The target was a YciI family protein from Maritalea.

Target sequence: MKNFFVDLEYVVPLKEAEKHFDAHMEFVETGYEKGYFVTTGPKVPRTGGVIFAKAEDRAEFEAFCATDPFVIEGVAKITITEFIARRVIDDAGGTFARPK

Starting nanobody, numbered sequentially along the chain: QVQLQESGGGVVGPGGSLRLACAFSGRAAGARLMAWFRQTPGEERDFVAAISLEDGKTSYGDFVEGRFTITRDNAKNTVNLQMNFLKPEDTADYYCAAINIDSSGELLIYWGQGTQVTVSS

Backbone model:
């Protein structure tokens, strides 16, 4: 099992990227359904988004990320960083603060 | 010089078959993945299929439902998409793409020119 951080940066104005939000959200839902995504959300300030993920195979995960409509349509670029989780908290619930 | 060239598009009746080919060279030959996408007018490009140039593993969009098969011909630097049991909904421009990750981790896509597939009654 490998851990990934994906940094998504809009390369167009947010209003142009918003035209593709429905398709992007389908990609995001598929990422959760396949068991890749741990957490996803917009950056603050909203210059893009972040994804924390896990997958057994790096190339398989990269192929999946290439299906993001934001990447396909050229409205965002993504950077994929594999990392080693040397320390992790014990969690009986969510680790990240959820929006209200 | 052309780095990705699609061929094999055309017109078929429902239930028919077509075989698309994508010849790749230059920077595209260094890609980690080769993929097919499709696009209908006014819509975004949809993922169809991908094959890893490193280990040959394949993946498919959900709408494929086992009807399409992506393969690689190492001797000719081509990837092929065999499309069976075609439906009118499969009518689209089909694009070959070469996908790489550069040294900074950025995902890069190189696109072909596209080939039209029309499924009509």
């Amino acid at each position: 099992m490998k851990n990934f951080f994906v940094d998504l940066e809009y390369v167009v104005p947010l209003k142009e990227a918003e035209k593709h939000f429905d398709a992007h959200m389908e990609f995001v839902e598929t990422g959760y359904e396949k068991g890749y995504f741990v957490t996803t959300g917009p950056k603050v300030p909203r210059t893009g988004g972040v994804i924390f993920a896990k997958a057994e195979d790096r190339a398989e995960f990269e192929a999946f990320c290439a299906t993001d409509p934001f990447v396909i349509e050229g409205v965002a670029k993504i950077t994929i960083t594999e990392f080693i989780a040397r320390r992790v908290i014990d969690d009986a619930g969510g680790t990240f603060a959820r929006p209200k | 010089q052309v780095q990705l060239q699609e061929s094999g598009g055309g017109v078929v009746g429902p239930g028919g078959s077509l075989r698309l080919a994508c010849a790749f060279s230059g920077r595209a030959a260094g890609a980690r993945l080769m993929a097919w996408f499709r696009q209908t007018p006014g819509e975004e490009r949809d993922f169809v299929a991908a094959i890893s140039l490193e280990d040959g593993k394949t993946s498919y969009g959900d709408f494929v439902e086992g009807r399409f098969t992506i393969t690689r011909d190492n001797a000719k630097n081509t990837v092929n998409l065999q499309m069976n049991f075609l439906k009118p909904e499969d009518t689209a421009d089909y694009y070959c793409a070469a996908i790489n990750i550069d040294s900074s981790g950025e995902l890069l896509i190189y696109w072909g020119q596209g080939t039209q597939v029309t499924v009509s009654s």

All structures and outcomes described here were computed, and none rests on a binding measurement.

## Step 1

The starting nanobody, which served as the first reference, received L33→F + G105→P + I109→K. L33 in CDR1 rested against target A63. In CDR3, G105 formed a backbone hydrogen bond with target I80, and I109 lay against target V71.

The combination was predicted to be highly damaging and was dropped. No reliable complex emerged, so the cause could only be guessed: proline lacks a backbone NH and may have disturbed the pairing with I80, while lysine brought a charge to a nonpolar contact.

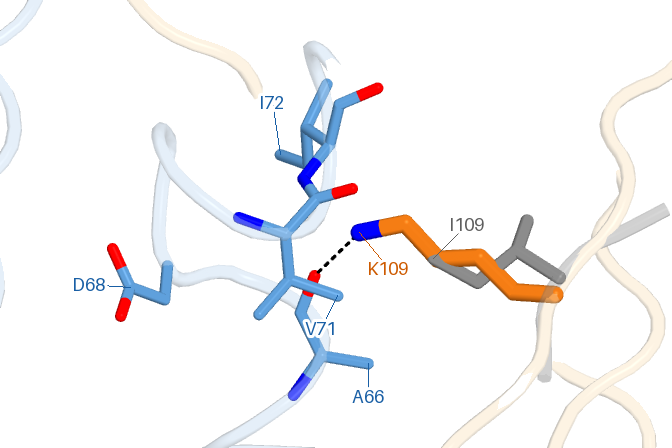
I109→K beside target A66, D68, V71 and I72, with the old side chain gray, the new one orange and target residues blue. Throughout, dashed lines are the polar contacts of just the one model drawn; the text counts only contacts that most of the models share.

## Step 2

In L33→F + E54→H + I101→Y, the original leucine contacted target A63, E54 in CDR2 grazed target A59, and I101 in CDR3 leaned on target E62.

This variant was predicted to bind far worse and was discarded. It too could not be placed with confidence. F33 was common to both variants so far, hinting that a ring was too bulky there, although it was never tested alone.

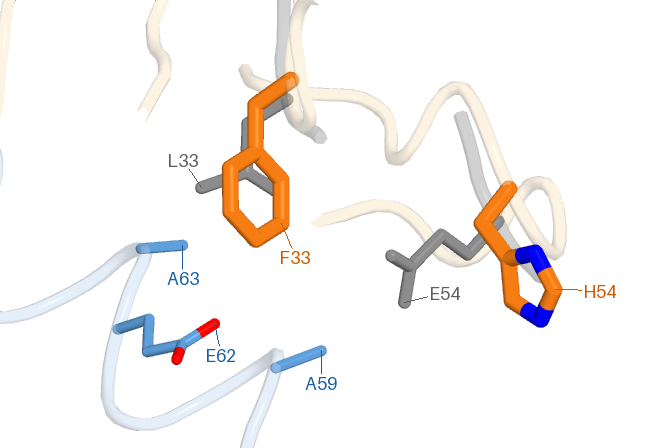
L33→F and E54→H near target A59, E62 and A63.

## Step 3

The single edit I109→P replaced the side chain lying against target V71.

It was predicted to be tolerated, with no clear gain, and the reference stayed. Proline kept the V71 contact, while binder F37 reached target T67 and binder E106 reached target K77. A compact nonpolar residue apparently sufficed here.

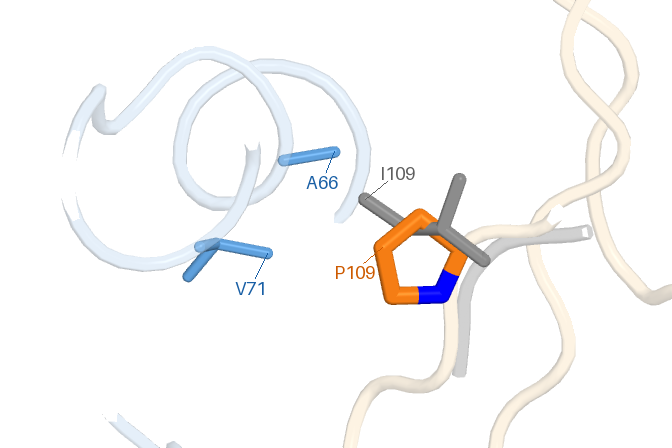
I109→P beside target A66 and V71.

## Step 4

Next came R32→Y + S104→N + G105→S. R32 in CDR1 formed a salt bridge with target E62 but also sat near the like charge of target R58. S104 brushed target T79, and G105 paired with the target I80 backbone.

Predicted binding was essentially unchanged, and the edits were not kept. Y32 lay against E62 and hydrogen-bonded to it, N104 remained marginal, and S105 preserved the backbone bond. Losing the salt bridge may have been offset by the new bond and by reduced repulsion.

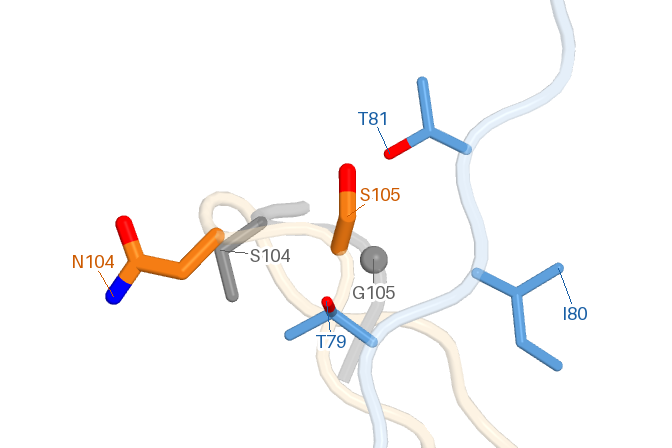
G105→S and S104→N along target T79, I80 and T81.

## Step 5

D55→S + G105→N + I109→L altered a CDR2 aspartate close to target D57, the glycine bonded to target I80, and the isoleucine on target V71.

The set was predicted to be advantageous and became the reference. S55 had no persistent contact, N105 retained the backbone bond, and L109 touched both V71 and target I72. Binder L33, E106 and L107 added contacts with target A59, K77 and I80, respectively. Removing an acid from beside another acid and widening the nonpolar contact were both plausible causes.

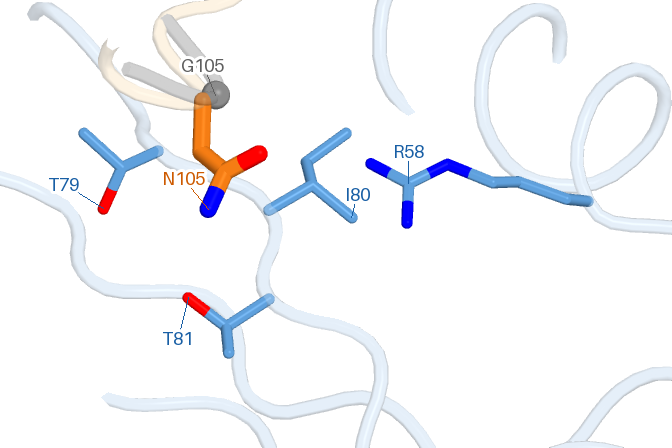
G105→N near target R58, T79, I80 and T81.

## Step 6

G30→N + L33→A changed CDR1. G30 made no lasting contact, whereas L33 now pressed against target A59, E62 and A63.

The pair was predicted to bind more tightly and was carried forward. N30 stayed off the target, and A33 only skimmed A59 and A63. Binder S55 gained a hydrogen bond to target D57 and binder K57 a salt bridge to target E60, though L109 lost its hold on V71. The smaller residue at 33 may have let CDR2 settle closer, but a contribution from N30 could not be excluded.

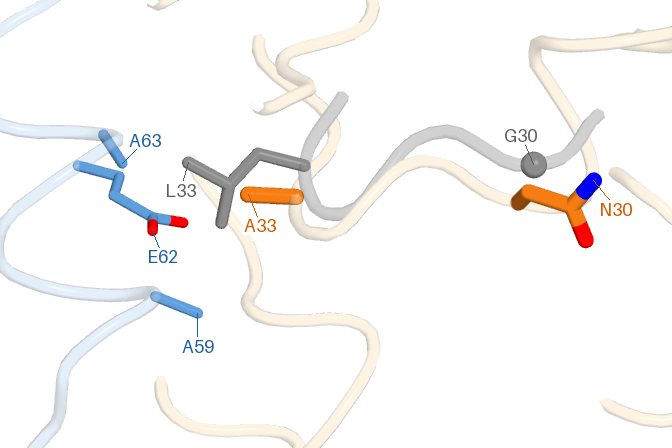
L33→A and G30→N near target A59, E62 and A63.

## Step 7

R32→L + I101→F + L107→I replaced the arginine salt-bridged to target E62 and the isoleucine resting on that same glutamate. L107 in CDR3 nestled among target E62, C65, A66, I78 and I80, with a backbone hydrogen bond to I78.

The result was computed to be strongly unfavorable and was rejected. With no trustworthy complex, the edits could not be assessed individually. Leucine at 32 could offer E62 neither a charge nor a side-chain hydrogen bond, and, as in step 2, a ring at 101 accompanied the loss.

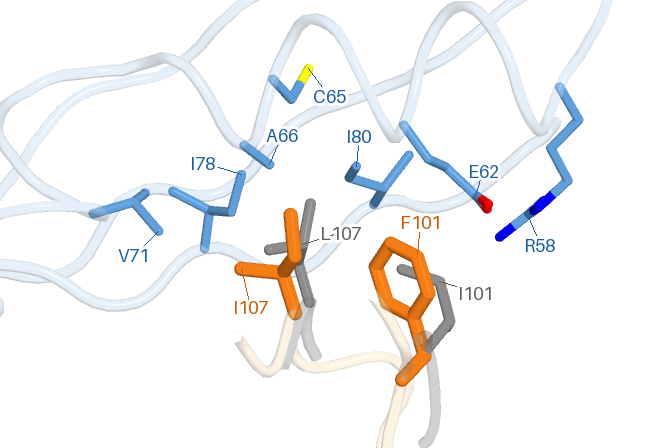
L107→I and I101→F near target E62, C65, A66, I78 and I80.

## Step 8

N105→G restored the original residue at the position paired with the target I80 backbone.

The reversion was expected neither to help nor to hurt, so N105 remained. Glycine made the same bond. The asparagine side chain thus appeared dispensable, suggesting that the gain in step 5 came mainly from the edits at 55, 109 or both.

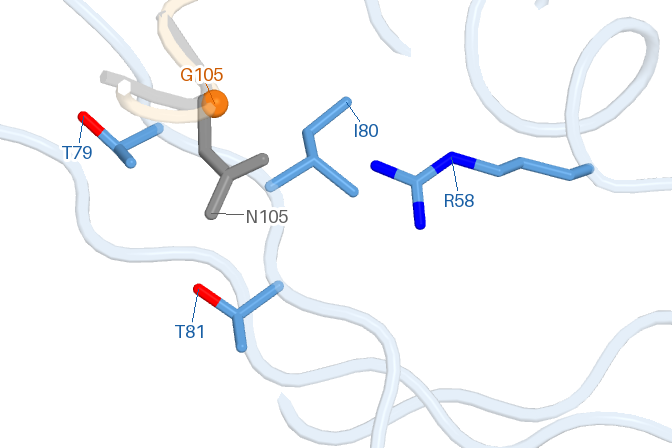
N105→G near target R58, T79, I80 and T81.

## Step 9

In A50→I + S104→T + L107→I, A50 in CDR2 and S104 had only glancing contacts with target A63 and T79, respectively. L107 occupied its site between the target helix and strand.

Weaker binding was predicted, and the reference was retained. I50 reached A63 and T104 stayed peripheral. I107 kept the backbone bond but lost side-chain contact with target E62 and I78, and the bond between binder S55 and target D57 disappeared. Isoleucine, which branches nearer the backbone, probably fitted less well than leucine, though I50 may also have shifted CDR2.

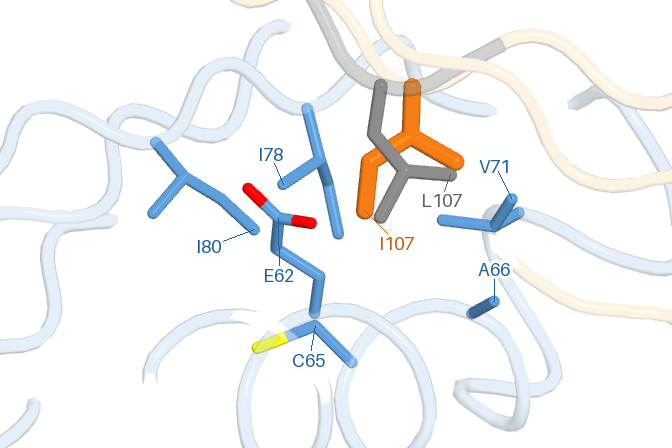
L107→I among target E62, C65, A66, V71, I78 and I80.

## Step 10

S52→T added a methyl group to a CDR2 serine that only brushed target D57 and A59.

This edit was predicted to bind much more tightly and gave the new reference. T52 sat against target A59 and E60, and binder K57 moved against target D57, while binder I99 and L109 loosened from target E62 and I72. The methyl likely filled a small gap at the start of the target helix while the hydroxyl was preserved.

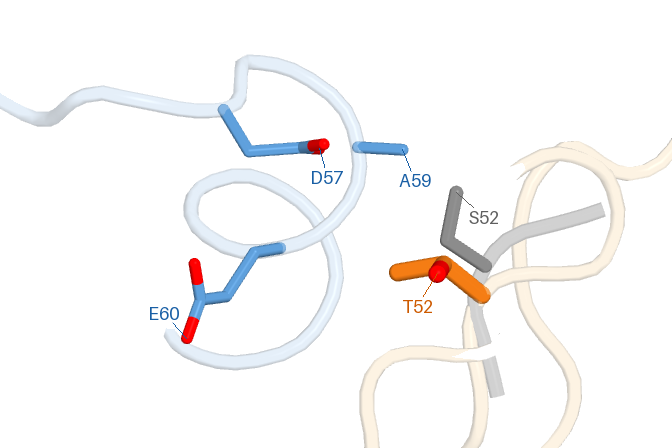
S52→T beside target D57, A59 and E60.

## Step 11

L53→N + N100→T + L108→Y involved one CDR2 and two CDR3 residues, none in regular contact with the target.

The edits were predicted to be tolerated but brought no benefit and were left out. The new side chains also stayed clear of the target, which probably explained the indifference. Other contacts were exchanged: binder N105 gained a hydrogen bond to target R58, for example, while binder L107 lost target C65.

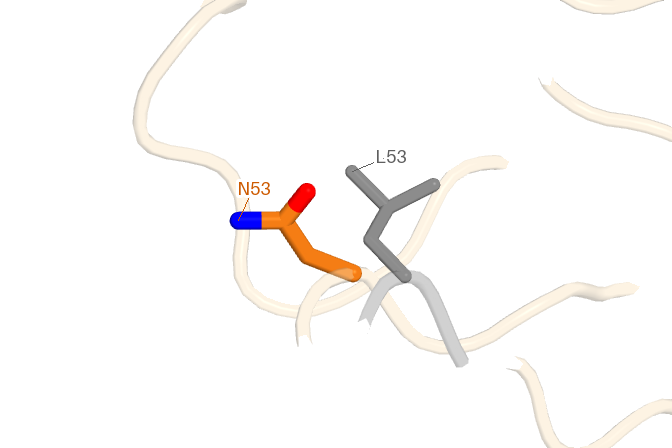
L53→N, with no target residue close enough to be drawn.

## Step 12

N105→R + L109→Y enlarged two CDR3 residues. N105 lay against target I80 and bonded to its backbone, and L109 lightly touched target A66, V71 and I72.

The pair was expected to hurt considerably and was not adopted. Yet R105 kept the backbone bond and added a hydrogen bond to target T81, while Y109 contacted all its predecessor's neighbors and bonded to the A66 backbone. These contacts did not explain the loss; crowding, or repulsion between R105 and target R58, remained conjecture.

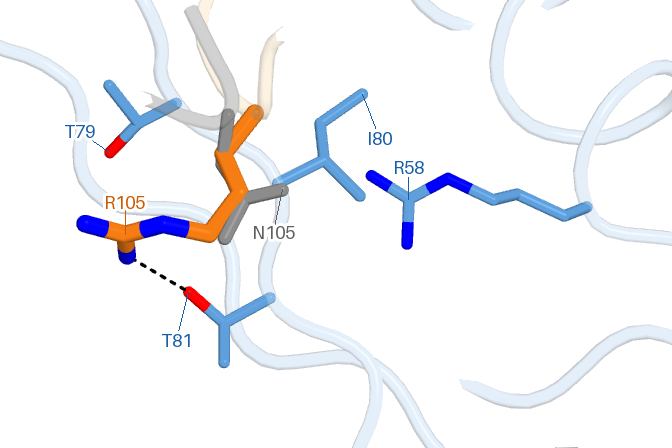
N105→R near target R58, T79, I80 and T81.

## Step 13

S55→R + L107→F replaced the serine hydrogen-bonded to target D57 and the leucine spanning the target helix and strand.

Much weaker binding was predicted, leaving the reference in place. R55 formed a salt bridge with D57, and F107 extended to target V71, but binder N105 and E106 lost their packing against target I80 and K77. The ring may have wedged CDR3 away from the strand, although the arginine could have shared responsibility.

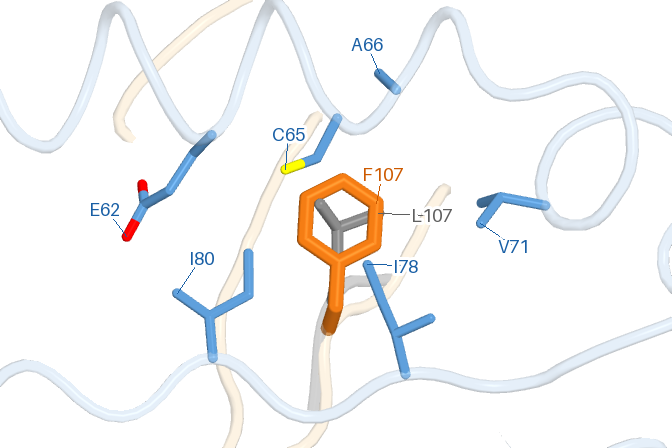
L107→F among target E62, C65, A66, V71, I78 and I80.

## Step 14

A33→V + I101→V acted on the alanine skimming target A59 and A63 and the isoleucine against target E62.

The variant was computed to be unfavorable and was set aside. V33 contacted both alanines more fully, and V101 still reached E62. However, binder S55 lost its bond to target D57, binder I99 left A63, and binder E44 came near the like charge of target E73. Added bulk at 33 may have propped the surfaces apart, though the shorter residue at 101 could also have mattered.

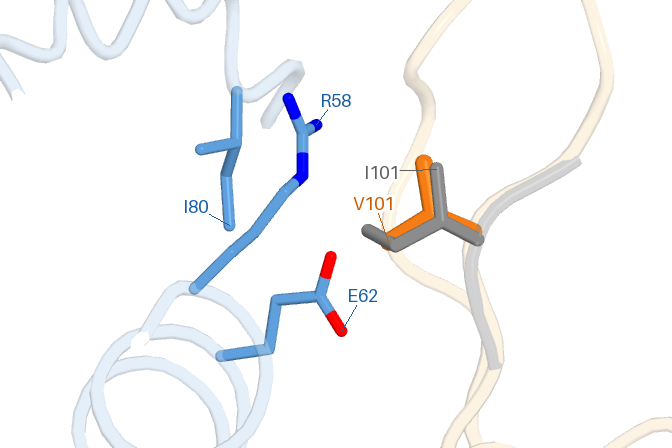
I101→V near target R58, E62 and I80.

## Step 15

In A33→L + E54→S + S55→T, A33 lay just within reach of target A59 and A63, E54 had no stable partner, and S55 hydrogen-bonded to target D57.

This combination was predicted to bind far worse and was not retained. L33 rested on A63, neither S54 nor T55 engaged the target, and binder T52 lost target A59 and E60. The pattern again suggested that a larger residue at 33 held CDR2 away, although threonine at 55 might itself have cost the D57 bond.

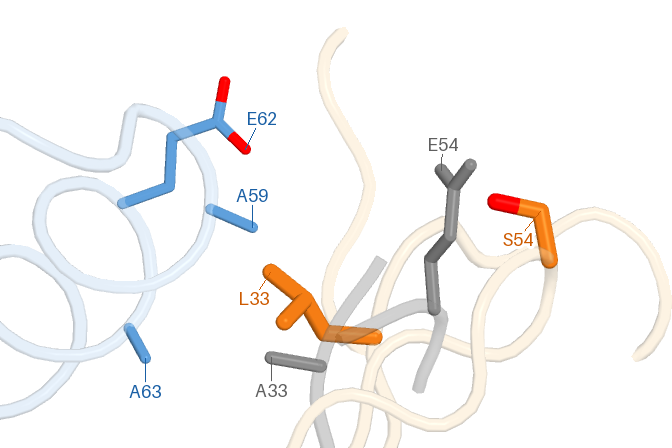
A33→L and E54→S near target A59, E62 and A63.

## Step 16

N105→V + L109→S changed the asparagine paired with target I80 and the leucine at the edge of target A66, V71 and I72.

The edits were predicted to be severely damaging, and the reference stood. V105 kept both the bond and the contact with I80, whereas S109 retained only a faint contact with A66. Serine may have left the nonpolar patch uncovered, or valine may have strained a loop conformation that accommodated glycine, serine and asparagine.

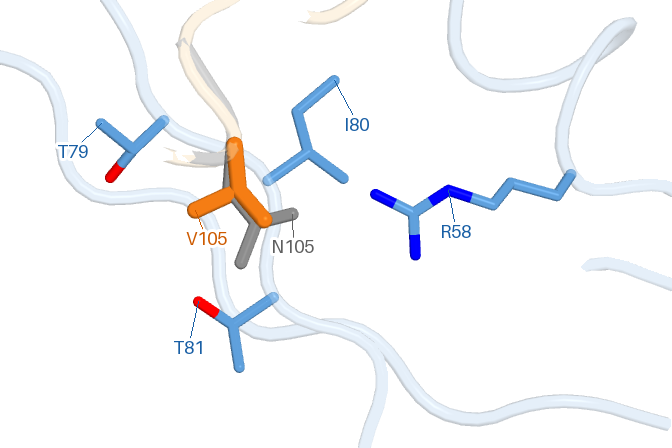
N105→V near target R58, T79, I80 and T81.

## Final design and target preferences

The best design was the reference from step 10, carrying G30→N + L33→A + S52→T + D55→S + G105→N + I109→L. It was predicted to bind far better than the starting nanobody, with a confidently modelled interface.

Final sequence: QVQLQESGGGVVGPGGSLRLACAFSGRAANARAMAWFRQTPGEERDFVAAITLESGKTSYGDFVEGRFTITRDNAKNTVNLQMNFLKPEDTADYYCAAINIDSSNELLLYWGQGTQVTVSS

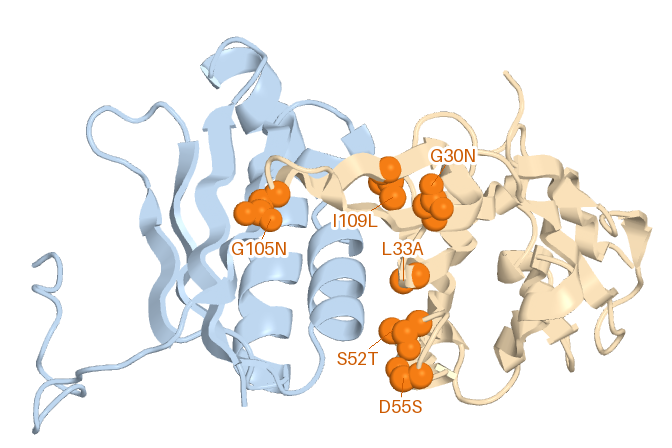
The final complex, with the target pale blue, the binder pale orange and side chains that differ from the start shown as orange spheres.

The predictions favored a CDR3 that paired with the target strand, through backbone bonds from binder 105 to I80 and from binder 107 to I78. Leucine at 107 best suited the site between that strand and the helix, and glycine, serine or asparagine served at 105. Binder I99 and I101 covered target A63, A66 and E62. The unedited framework supplied F37, F47, R45 and W111 against target T67 and I72, and E44 against target H20.

Around the target's acidic D57, E60 and E62, the predictions favored polar or basic partners: serine at 55, lysine at 57, and arginine at 32, where tyrosine also appeared acceptable. Near target A59 and A63 they favored small residues, with alanine at 33 and threonine at 52, the only gain traced to a single edit. Position 109 suited a moderate nonpolar side chain.

The features to avoid, inferred mostly from combined edits, were an acid at 55, extra bulk at 33, rings at 101 or 107, isoleucine at 107, proline, valine or arginine at 105, and lysine, tyrosine or serine at 109. Additional contacts from larger side chains often accompanied weaker predicted binding, so a close fit appeared to matter more than added bulk.